Scientist: The target is a response regulator from Alphaproteobacteria, and the binder is a 66-residue minibinder.

Target sequence: MARVLVVDDEALIAMMLSDLLAEYGHETVGPAHSESQALELVASTRIDAAILDVTLGDHDCFGVAEALGRRGIPFAFATGHGVHAMPDAFRERITVSKPFDFEVVRKIVDELVAPAPF

Starting binder: PSEEARERAEIIVRLMARQRQHFEALVRRLIEPGTEEARREIERQMEDFAESQAHAQQQLIDALRQ

Folding the sequences together gives this model.
């Protein structure tokens, strides 16, 4: 069982990811619908992995991604489009496309929460 | 169908039902204000829900072919 932060400003998508995580034996942290909510959770809660929507309304998720990176928390981006607007620091992060394929999400979460090589 | 295919199909069916419950709860909240902004939000959510259900239906079909 892993604690997975979900950050998406669209409530139905966030709830669907939460239900999907629960079906695979994981717990959702949040979900957070804004950068400020997500940052508060990163600072105050144990998080094993995260799924970040690249677009949070009129903002992006890169501040949250930086905070997760500083904490060594593995994460994947959720996007409806390519990585064209991604900062170089995040270009190699795992990305999952919307609409979500349930089996693809399961595999990505398993990989994110897999033990580090050492 | 195999045991694994049946298990995946059952998960998909449960997820589709939960998506519908969430959608209905959200729409009920948006009906209360009765504003033009709330109406546009309901329309957006209807489109997202329809795409999500169609995508889940295809995944259900694919799972049952195993």
């Amino acid at each position: 069982m892993a604690r997975v932060l979900v950050v998406d400003d669209e409530a139905l998508i966030a709830m669907m990811l939460s239900d999907l995580l629960a079906e695979y034996g994981h717990e959702t942290v949040g979900p957070a619908h804004s950068e400020s909510q997500a940052l508060e959770l990163v600072a105050s809660t144990r998080i094993d992995a995260a799924i970040l929507d690249v677009t949070l309304g009129d903002h992006d998720c890169f501040g949250v991604a930086e905070a997760l990176g500083r904490r060594g928390i593995p994460f994947a981006f959720a996007t409806g489009h390519g990585v064209h607007a991604m900062p170089d620091a995040f270009r190699e992060r795992i990305t999952v496309s919307k609409p979500f394929d349930f089996e693809v999400v399961r595999k990505i979460v398993d990989e994110l929460v897999a033990p580090a090589p050492f | 169908p195999s045991e694994e295919a049946r298990e995946r199909a059952e998960i998909i069916v449960r997820l589709m039902a939960r998506q519908r419950q969430h959608f209905e709860a959200l729409v009920r909240r948006l009906i209360e204000p009765g504003t033009e902004e709330a109406r546009r939000e309901i329309e957006r959510q209807m489109e997202d829900f329809a795409e999500s259900q169609a995508h889940a239906q295809q995944q259900l079909i694919d799972a049952l072919r195993q």

Where do they meet?

Colleague: The binder's two helices face a helical stretch of the target that includes Leu12, Met16, Asp19 and Glu23, along with loop residue Glu10 and the segment from Pro99 to Glu103. All structures and outcomes here are computed predictions about that interface, not measurements. Each variant is compared with the reference, the best design so far.

Scientist: Binder Asp48, in helix 2, sits close to target Glu10. Does D48I impair binding?

Colleague: No, predicted binding improves greatly, and this becomes the reference. Ile48 packs against target Glu10, Leu12 and Ile13, while binder Glu51 and Ser52 gain contacts. It probably helps by replacing repulsion between negative charges with hydrophobic packing.

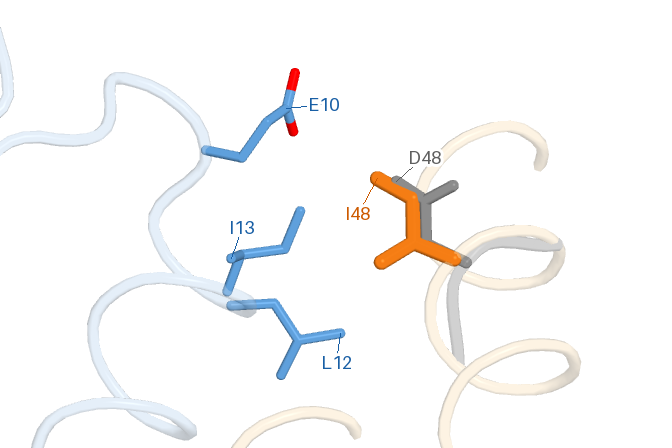
D48I with target Glu10, Leu12 and Ile13, showing the old side chain in gray, the new in orange and target residues in blue. In every panel, a dashed line is a polar contact in that particular model; the text counts only contacts that most of the models share.

Scientist: A turn along, binder Ser52 rests on target Met16. Is S52Q a help, a hindrance or neither?

Colleague: Neither, as predicted, so serine stays. Gln52 only grazes target Leu12, Ile13 and Met16, so its extra length seems to add little.

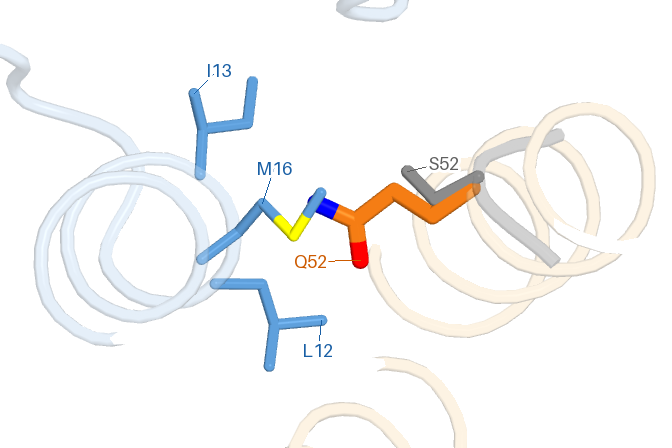
S52Q with target Leu12, Ile13 and Met16.

Scientist: Binder Arg18, in helix 1, touches target Asp19 and pairs with Glu23. Binder Gln59, in helix 2, hydrogen-bonds to the backbone of target Phe100 and Phe102. Is R18E/Q59R an upgrade?

Colleague: No, it's a large predicted downgrade, and the binder can't be placed reliably. Glutamate may be repelled by the target's acids, and arginine may disrupt the backbone bonds, but the effects can't be separated.

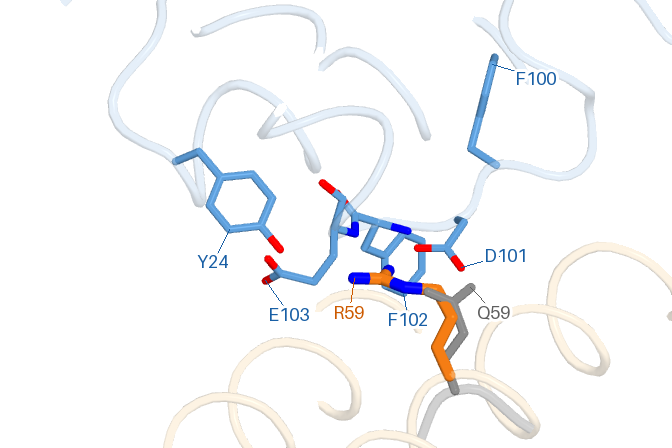
Q59R laid onto the earlier design's pose, with target Tyr24 and Phe100 through Glu103.

Scientist: Does R18K alone, at that same contact with target Asp19 and Glu23, impair binding?

Colleague: No, modelled binding is left intact, and the reference stands. Lys18 touches Asp19 but lacks the salt bridge to Glu23, suggesting that this bridge is dispensable when the positive charge remains.

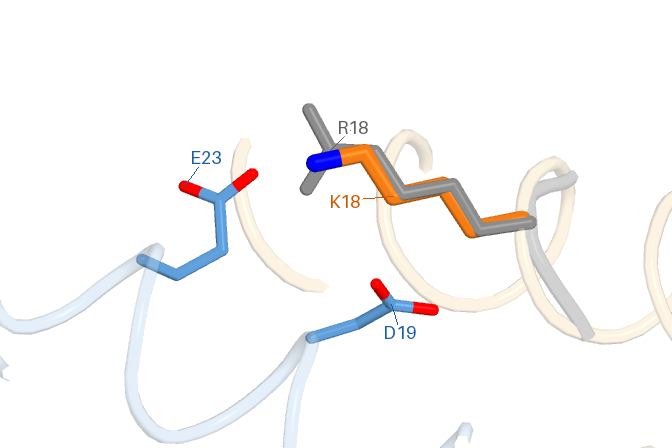
R18K with target Asp19 and Glu23.

Scientist: In helix 1, binder Arg8 lies against target Glu103, and binder Arg14 forms a salt bridge with target Glu23. What's your verdict on R8A/R14N?

Colleague: A hindrance to predicted binding. Ala8 has no lasting contact, Asn14 only brushes Glu23, and binder Leu15 loses its contact with Glu23. Removing positive charges beside an acidic surface is a plausible cause, though neither substitution is isolated.

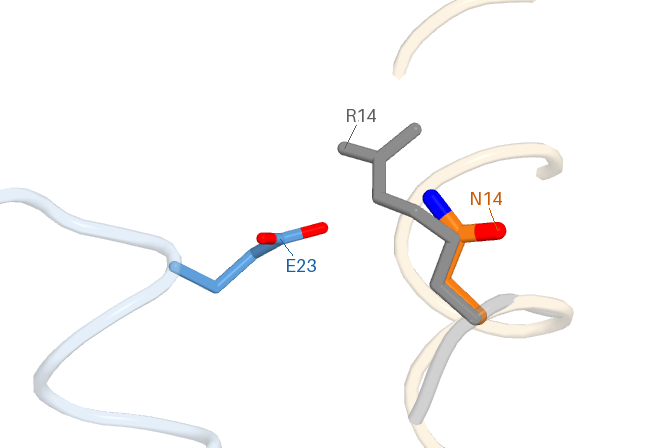
R14N with target Glu23.

Scientist: Is R8F by itself, replacing the arginine against target Glu103, an upgrade?

Colleague: No, it's predicted to be a sideways move, so arginine stays. Phe8 contacts target Phe102 and Glu103, so a positive charge doesn't appear essential there.

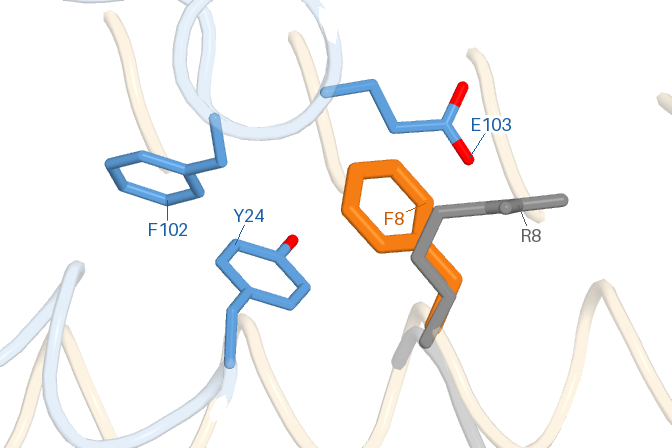
R8F with target Tyr24, Phe102 and Glu103.

Scientist: Also in helix 1, binder Leu15 nestles among target Asp19, Leu20, Glu23 and Phe102, and binder Phe23 meets target Leu12. Does L15G/F23V impair binding?

Colleague: Yes, predicted binding is severely impaired. Val23 still reaches Leu12, but Gly15 scarcely meets Phe102. Binder His55 also loses a hydrogen bond, and Ala56 its packing. Glycine probably leaves a cavity and loosens the helix, although valine may share the blame.

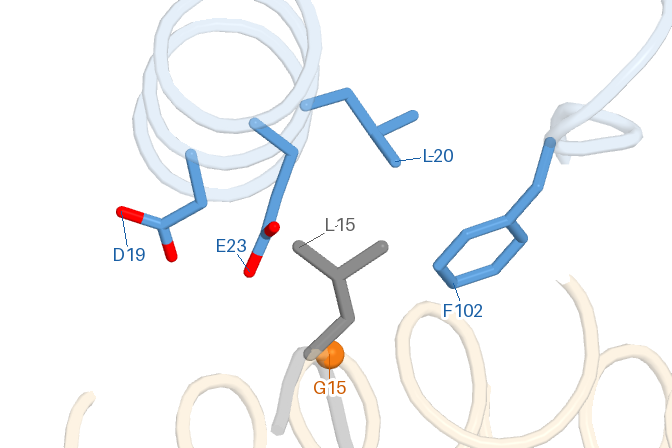
L15G with target Asp19, Leu20, Glu23 and Phe102.

Scientist: Binder Ile11, in helix 1, touches target Glu23. Does I11M help, hinder or do neither?

Colleague: It helps predicted binding and joins D48I in the reference. Met11 keeps Glu23 and adds target Tyr24 and Phe102. Its longer, flexible side chain seems to reach aromatic rings that isoleucine cannot.

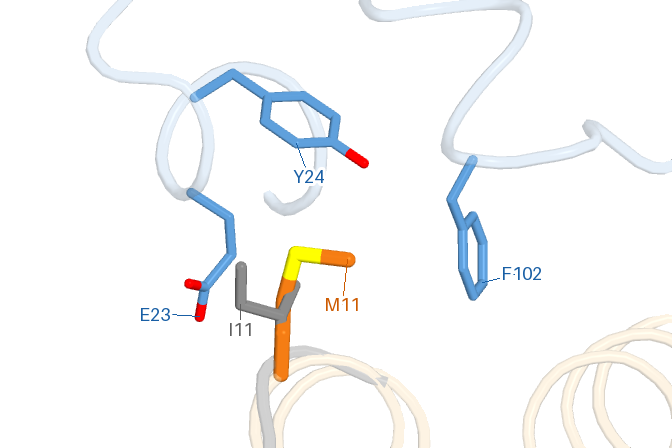
I11M with target Glu23, Tyr24 and Phe102.

Scientist: Farther along that helix, binder Leu26 lies on target Leu12 and Met15. Is L26Q an upgrade?

Colleague: No, it's computed to be about level, and leucine stays. Gln26 gives up that packing and just skims target Ala11, which suggests those contacts contribute little.

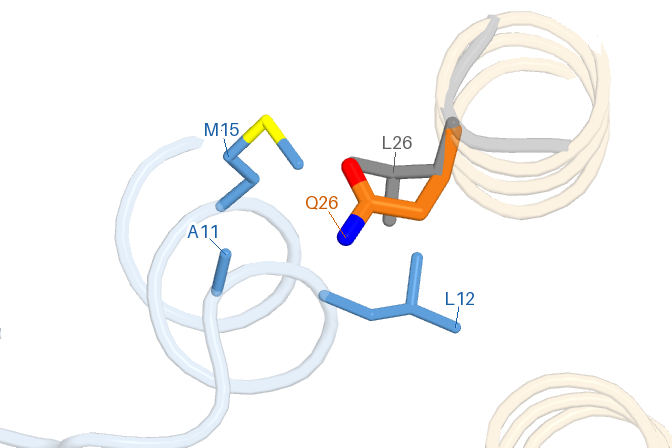
L26Q with target Ala11, Leu12 and Met15.

Scientist: Binder Gln59 bonds to the backbone of target Phe100 and Phe102 and packs against Asp101 and Phe102. Does Q59Y impair binding?

Colleague: Yes, the predicted loss is large. Tyr59 contacts target Phe102 and Glu103 and bonds to the Glu103 backbone instead, while binder Met11 loses Phe102. Glutamine's amide can both donate and accept hydrogen bonds, in a geometry the bulky ring probably can't reproduce.

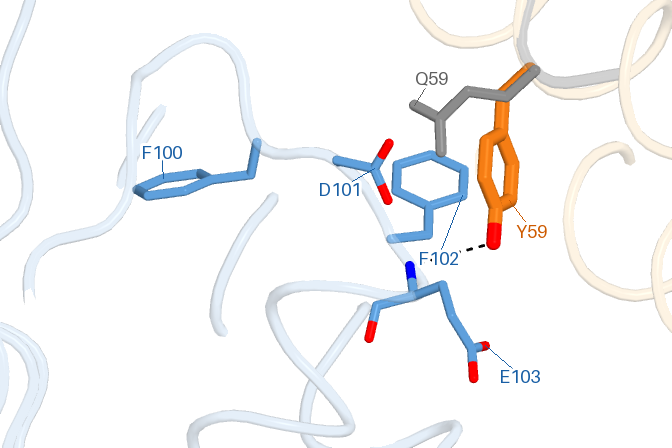
Q59Y with target Phe100, Asp101, Phe102 and Glu103.

Scientist: Binder His22, in helix 1, rests on target Met15 and hydrogen-bonds to Asp19. What's your verdict on H22K?

Colleague: Neither help nor hindrance in the prediction, so histidine stays. Lys22 keeps Met15 and forms a salt bridge with Asp19, apparently filling both of histidine's roles.

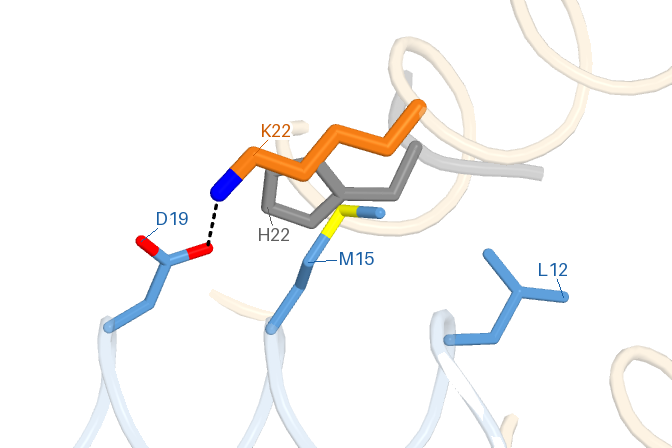
H22K with target Leu12, Met15 and Asp19.

Scientist: Is H22I, at that same spot by target Met15 and Asp19, an upgrade?

Colleague: No, it's a steep predicted downgrade. Ile22 packs against target Leu12 and Met15 but offers Asp19 no polar partner. Histidine and lysine both supply one, so that is the likely difference.

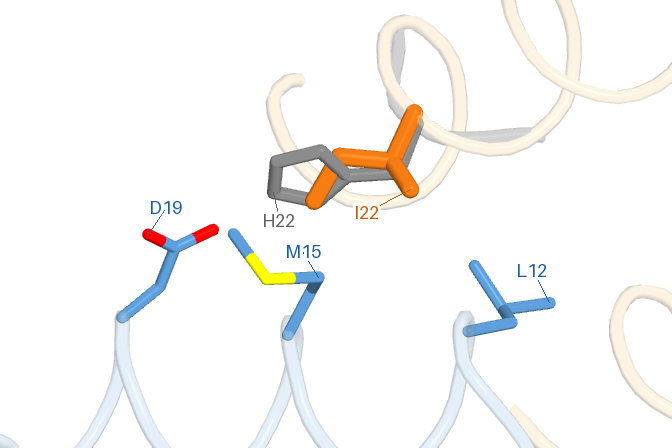
H22I with target Leu12, Met15 and Asp19.

Scientist: In helix 2, binder Gln45 hydrogen-bonds to target Glu10, and binder Ala56 touches target Phe102. Does Q45K/A56I impair binding?

Colleague: No, expected binding is much the same, and the reference stands. Lys45 forms a salt bridge with Glu10, and Ile56 still meets Phe102. Elsewhere, binder Gln19 and Phe49 pick up target Leu12 as binder Ile48 loses it, so gains and losses may cancel.

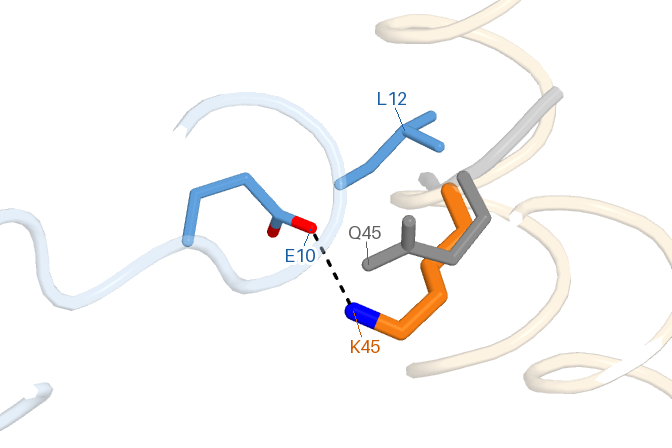
Q45K with target Glu10 and Leu12.

Scientist: In helix 1, binder Ile12 contacts target Phe102, and binder Arg18 contacts target Asp19. Is I12L/R18P a help, a hindrance or neither?

Colleague: A major hindrance in the prediction, with no trustworthy bound arrangement. Proline lacks the backbone hydrogen a helix relies on and could distort this one mid-interface, but a contribution from leucine can't be excluded.

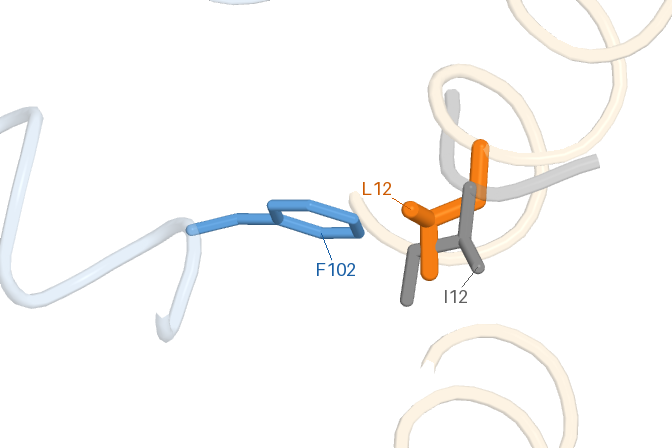
I12L laid onto the earlier design's pose, with target Phe102.

Scientist: Binder Ile48 now sits on target Leu12 and Ile13, and binder Ser52 on target Met16. Is I48M/S52I an upgrade?

Colleague: No, it's a sideways move in modelled binding and isn't kept. Met48 covers target Glu10, Leu12 and Ile13, while Ile52 meets Leu12. Another uncharged, hydrophobic side chain seems able to serve at position 48.

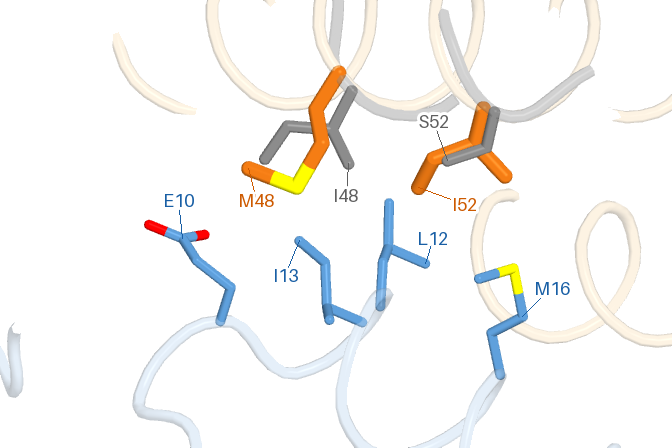
I48M/S52I with target Glu10, Leu12, Ile13 and Met16.

Scientist: Binder Arg14 pairs with target Glu23, and binder Glu51, in helix 2, leans on target Pro99. Does R14M/E51R impair binding?

Colleague: Yes, predicted binding is impaired. Met14 touches Glu23 without a salt bridge, and Arg51 hardly reaches Pro99. Binder Met11 also loses target Phe102, and binder His55 its bond to target Phe100. Both variants lacking Arg14 fare worse, which hints that its bridge matters, but each carries a second substitution.

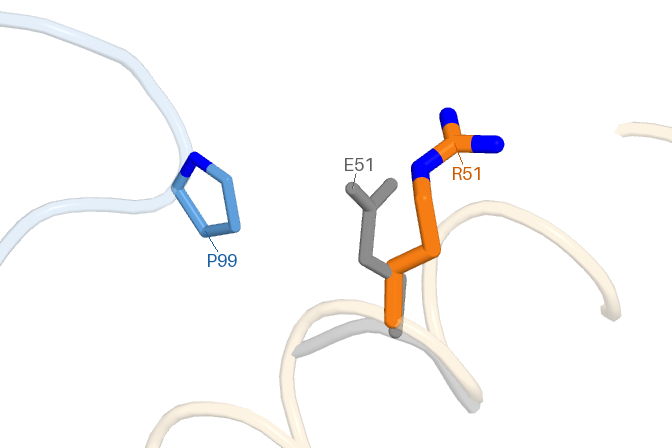
E51R with target Pro99.

Scientist: Binder Arg29, in helix 1, has no consistent target contact. Binder His55, in helix 2, rests on target Pro99 and bonds to the backbone of Pro99 and Phe100. Your verdict on R29P/H55S?

Colleague: A help to predicted binding, and both enter the reference. Pro29 makes no stable contact either, Ser55 keeps the Pro99 packing without the hydrogen bonds, and binder Arg8 gains a salt bridge to target Glu103. These contacts don't clearly explain the gain, and neither substitution can be credited alone.

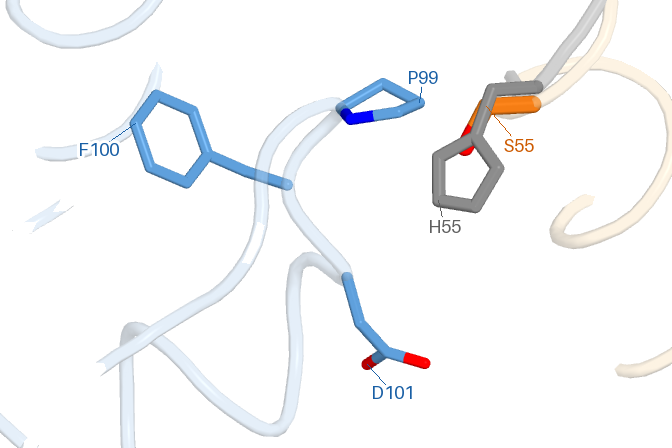
H55S with target Pro99, Phe100 and Asp101.

Scientist: Binder Ile12 still lies against target Phe102. Is I12R an upgrade?

Colleague: No, it's a large computed downgrade. Arg12 touches Phe102, but binder Ala56 and Gln59 stop packing against it. A long, charged side chain probably unsettles the cluster around that ring.

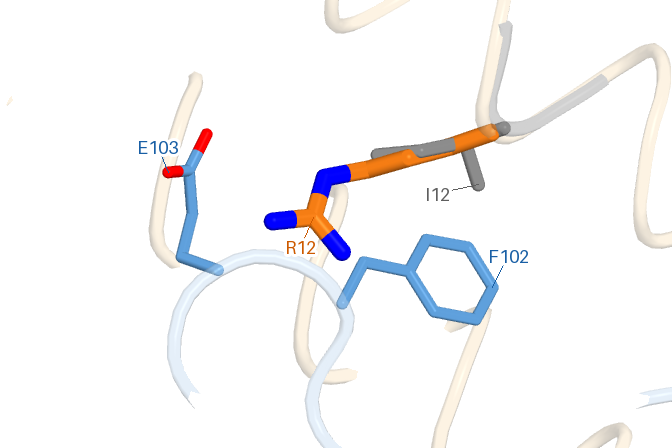
I12R with target Phe102 and Glu103.

Scientist: Binder Ser52 remains on target Met16. Does S52F impair binding?

Colleague: No, predicted binding is about unchanged, and serine stays. Phe52 reaches target Ile13, Met16, Lys98, Pro99 and Phe100. The contacts don't explain why that broader packing brings no benefit.

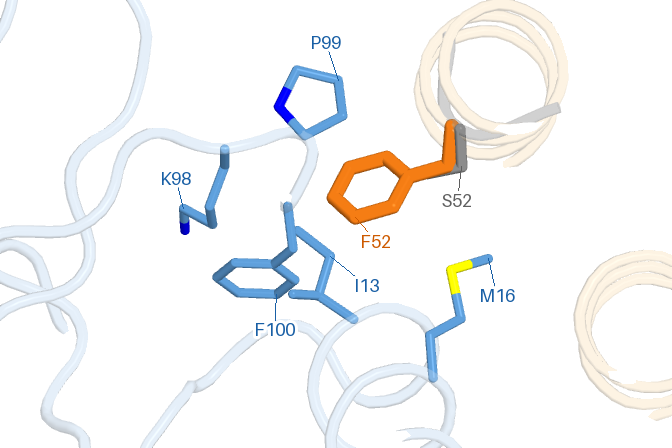
S52F with target Ile13, Met16, Lys98, Pro99 and Phe100.

Scientist: Which design ranks best overall?

Colleague: The one carrying I11M/R29P/D48I/H55S. Its predicted binding is far better than the starting binder's, and its interface is modelled with confidence.

Its sequence: PSEEARERAEMIVRLMARQRQHFEALVRPLIEPGTEEARREIERQMEIFAESQASAQQQLIDALRQ

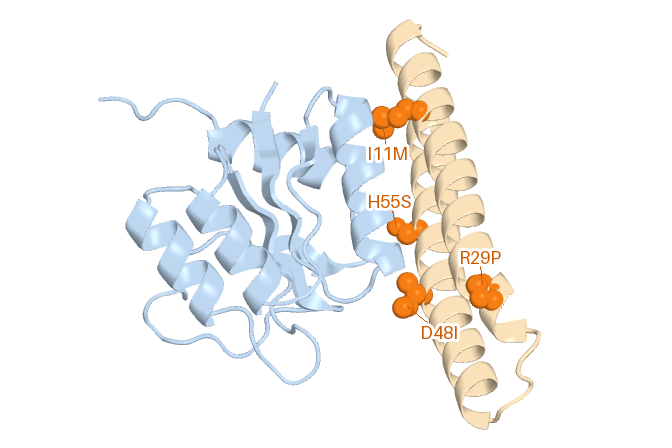
The final complex, with the target pale blue, the binder pale orange and the side chains that differ from the start as orange spheres.

Scientist: So what does this target want from a binder?

Colleague: The predictions favor hydrophobic packing in two areas. Against target Leu12 and Ile13, binder position 48 suits isoleucine, and probably methionine. Around target Phe102, they favor binder Met11, Ile12 and, judging from a paired substitution, Leu15, with Gln59 bonding to the target's backbone.

They also favor polar partners for the target's acids: histidine or lysine at binder position 22 for Asp19, probably arginine at 14 for Glu23, and arginine or lysine at 18. Binder positions 8, 26 and 52 are more forgiving, and Pro29 and Ser55 are supported only as a pair.

They argue against an acid at binder position 48, arginine at 12, tyrosine at 59 and a purely hydrophobic side chain at 22. Less directly, they warn against glycine at 15 and glutamate or proline at 18, in the middle of the first helix's binding face.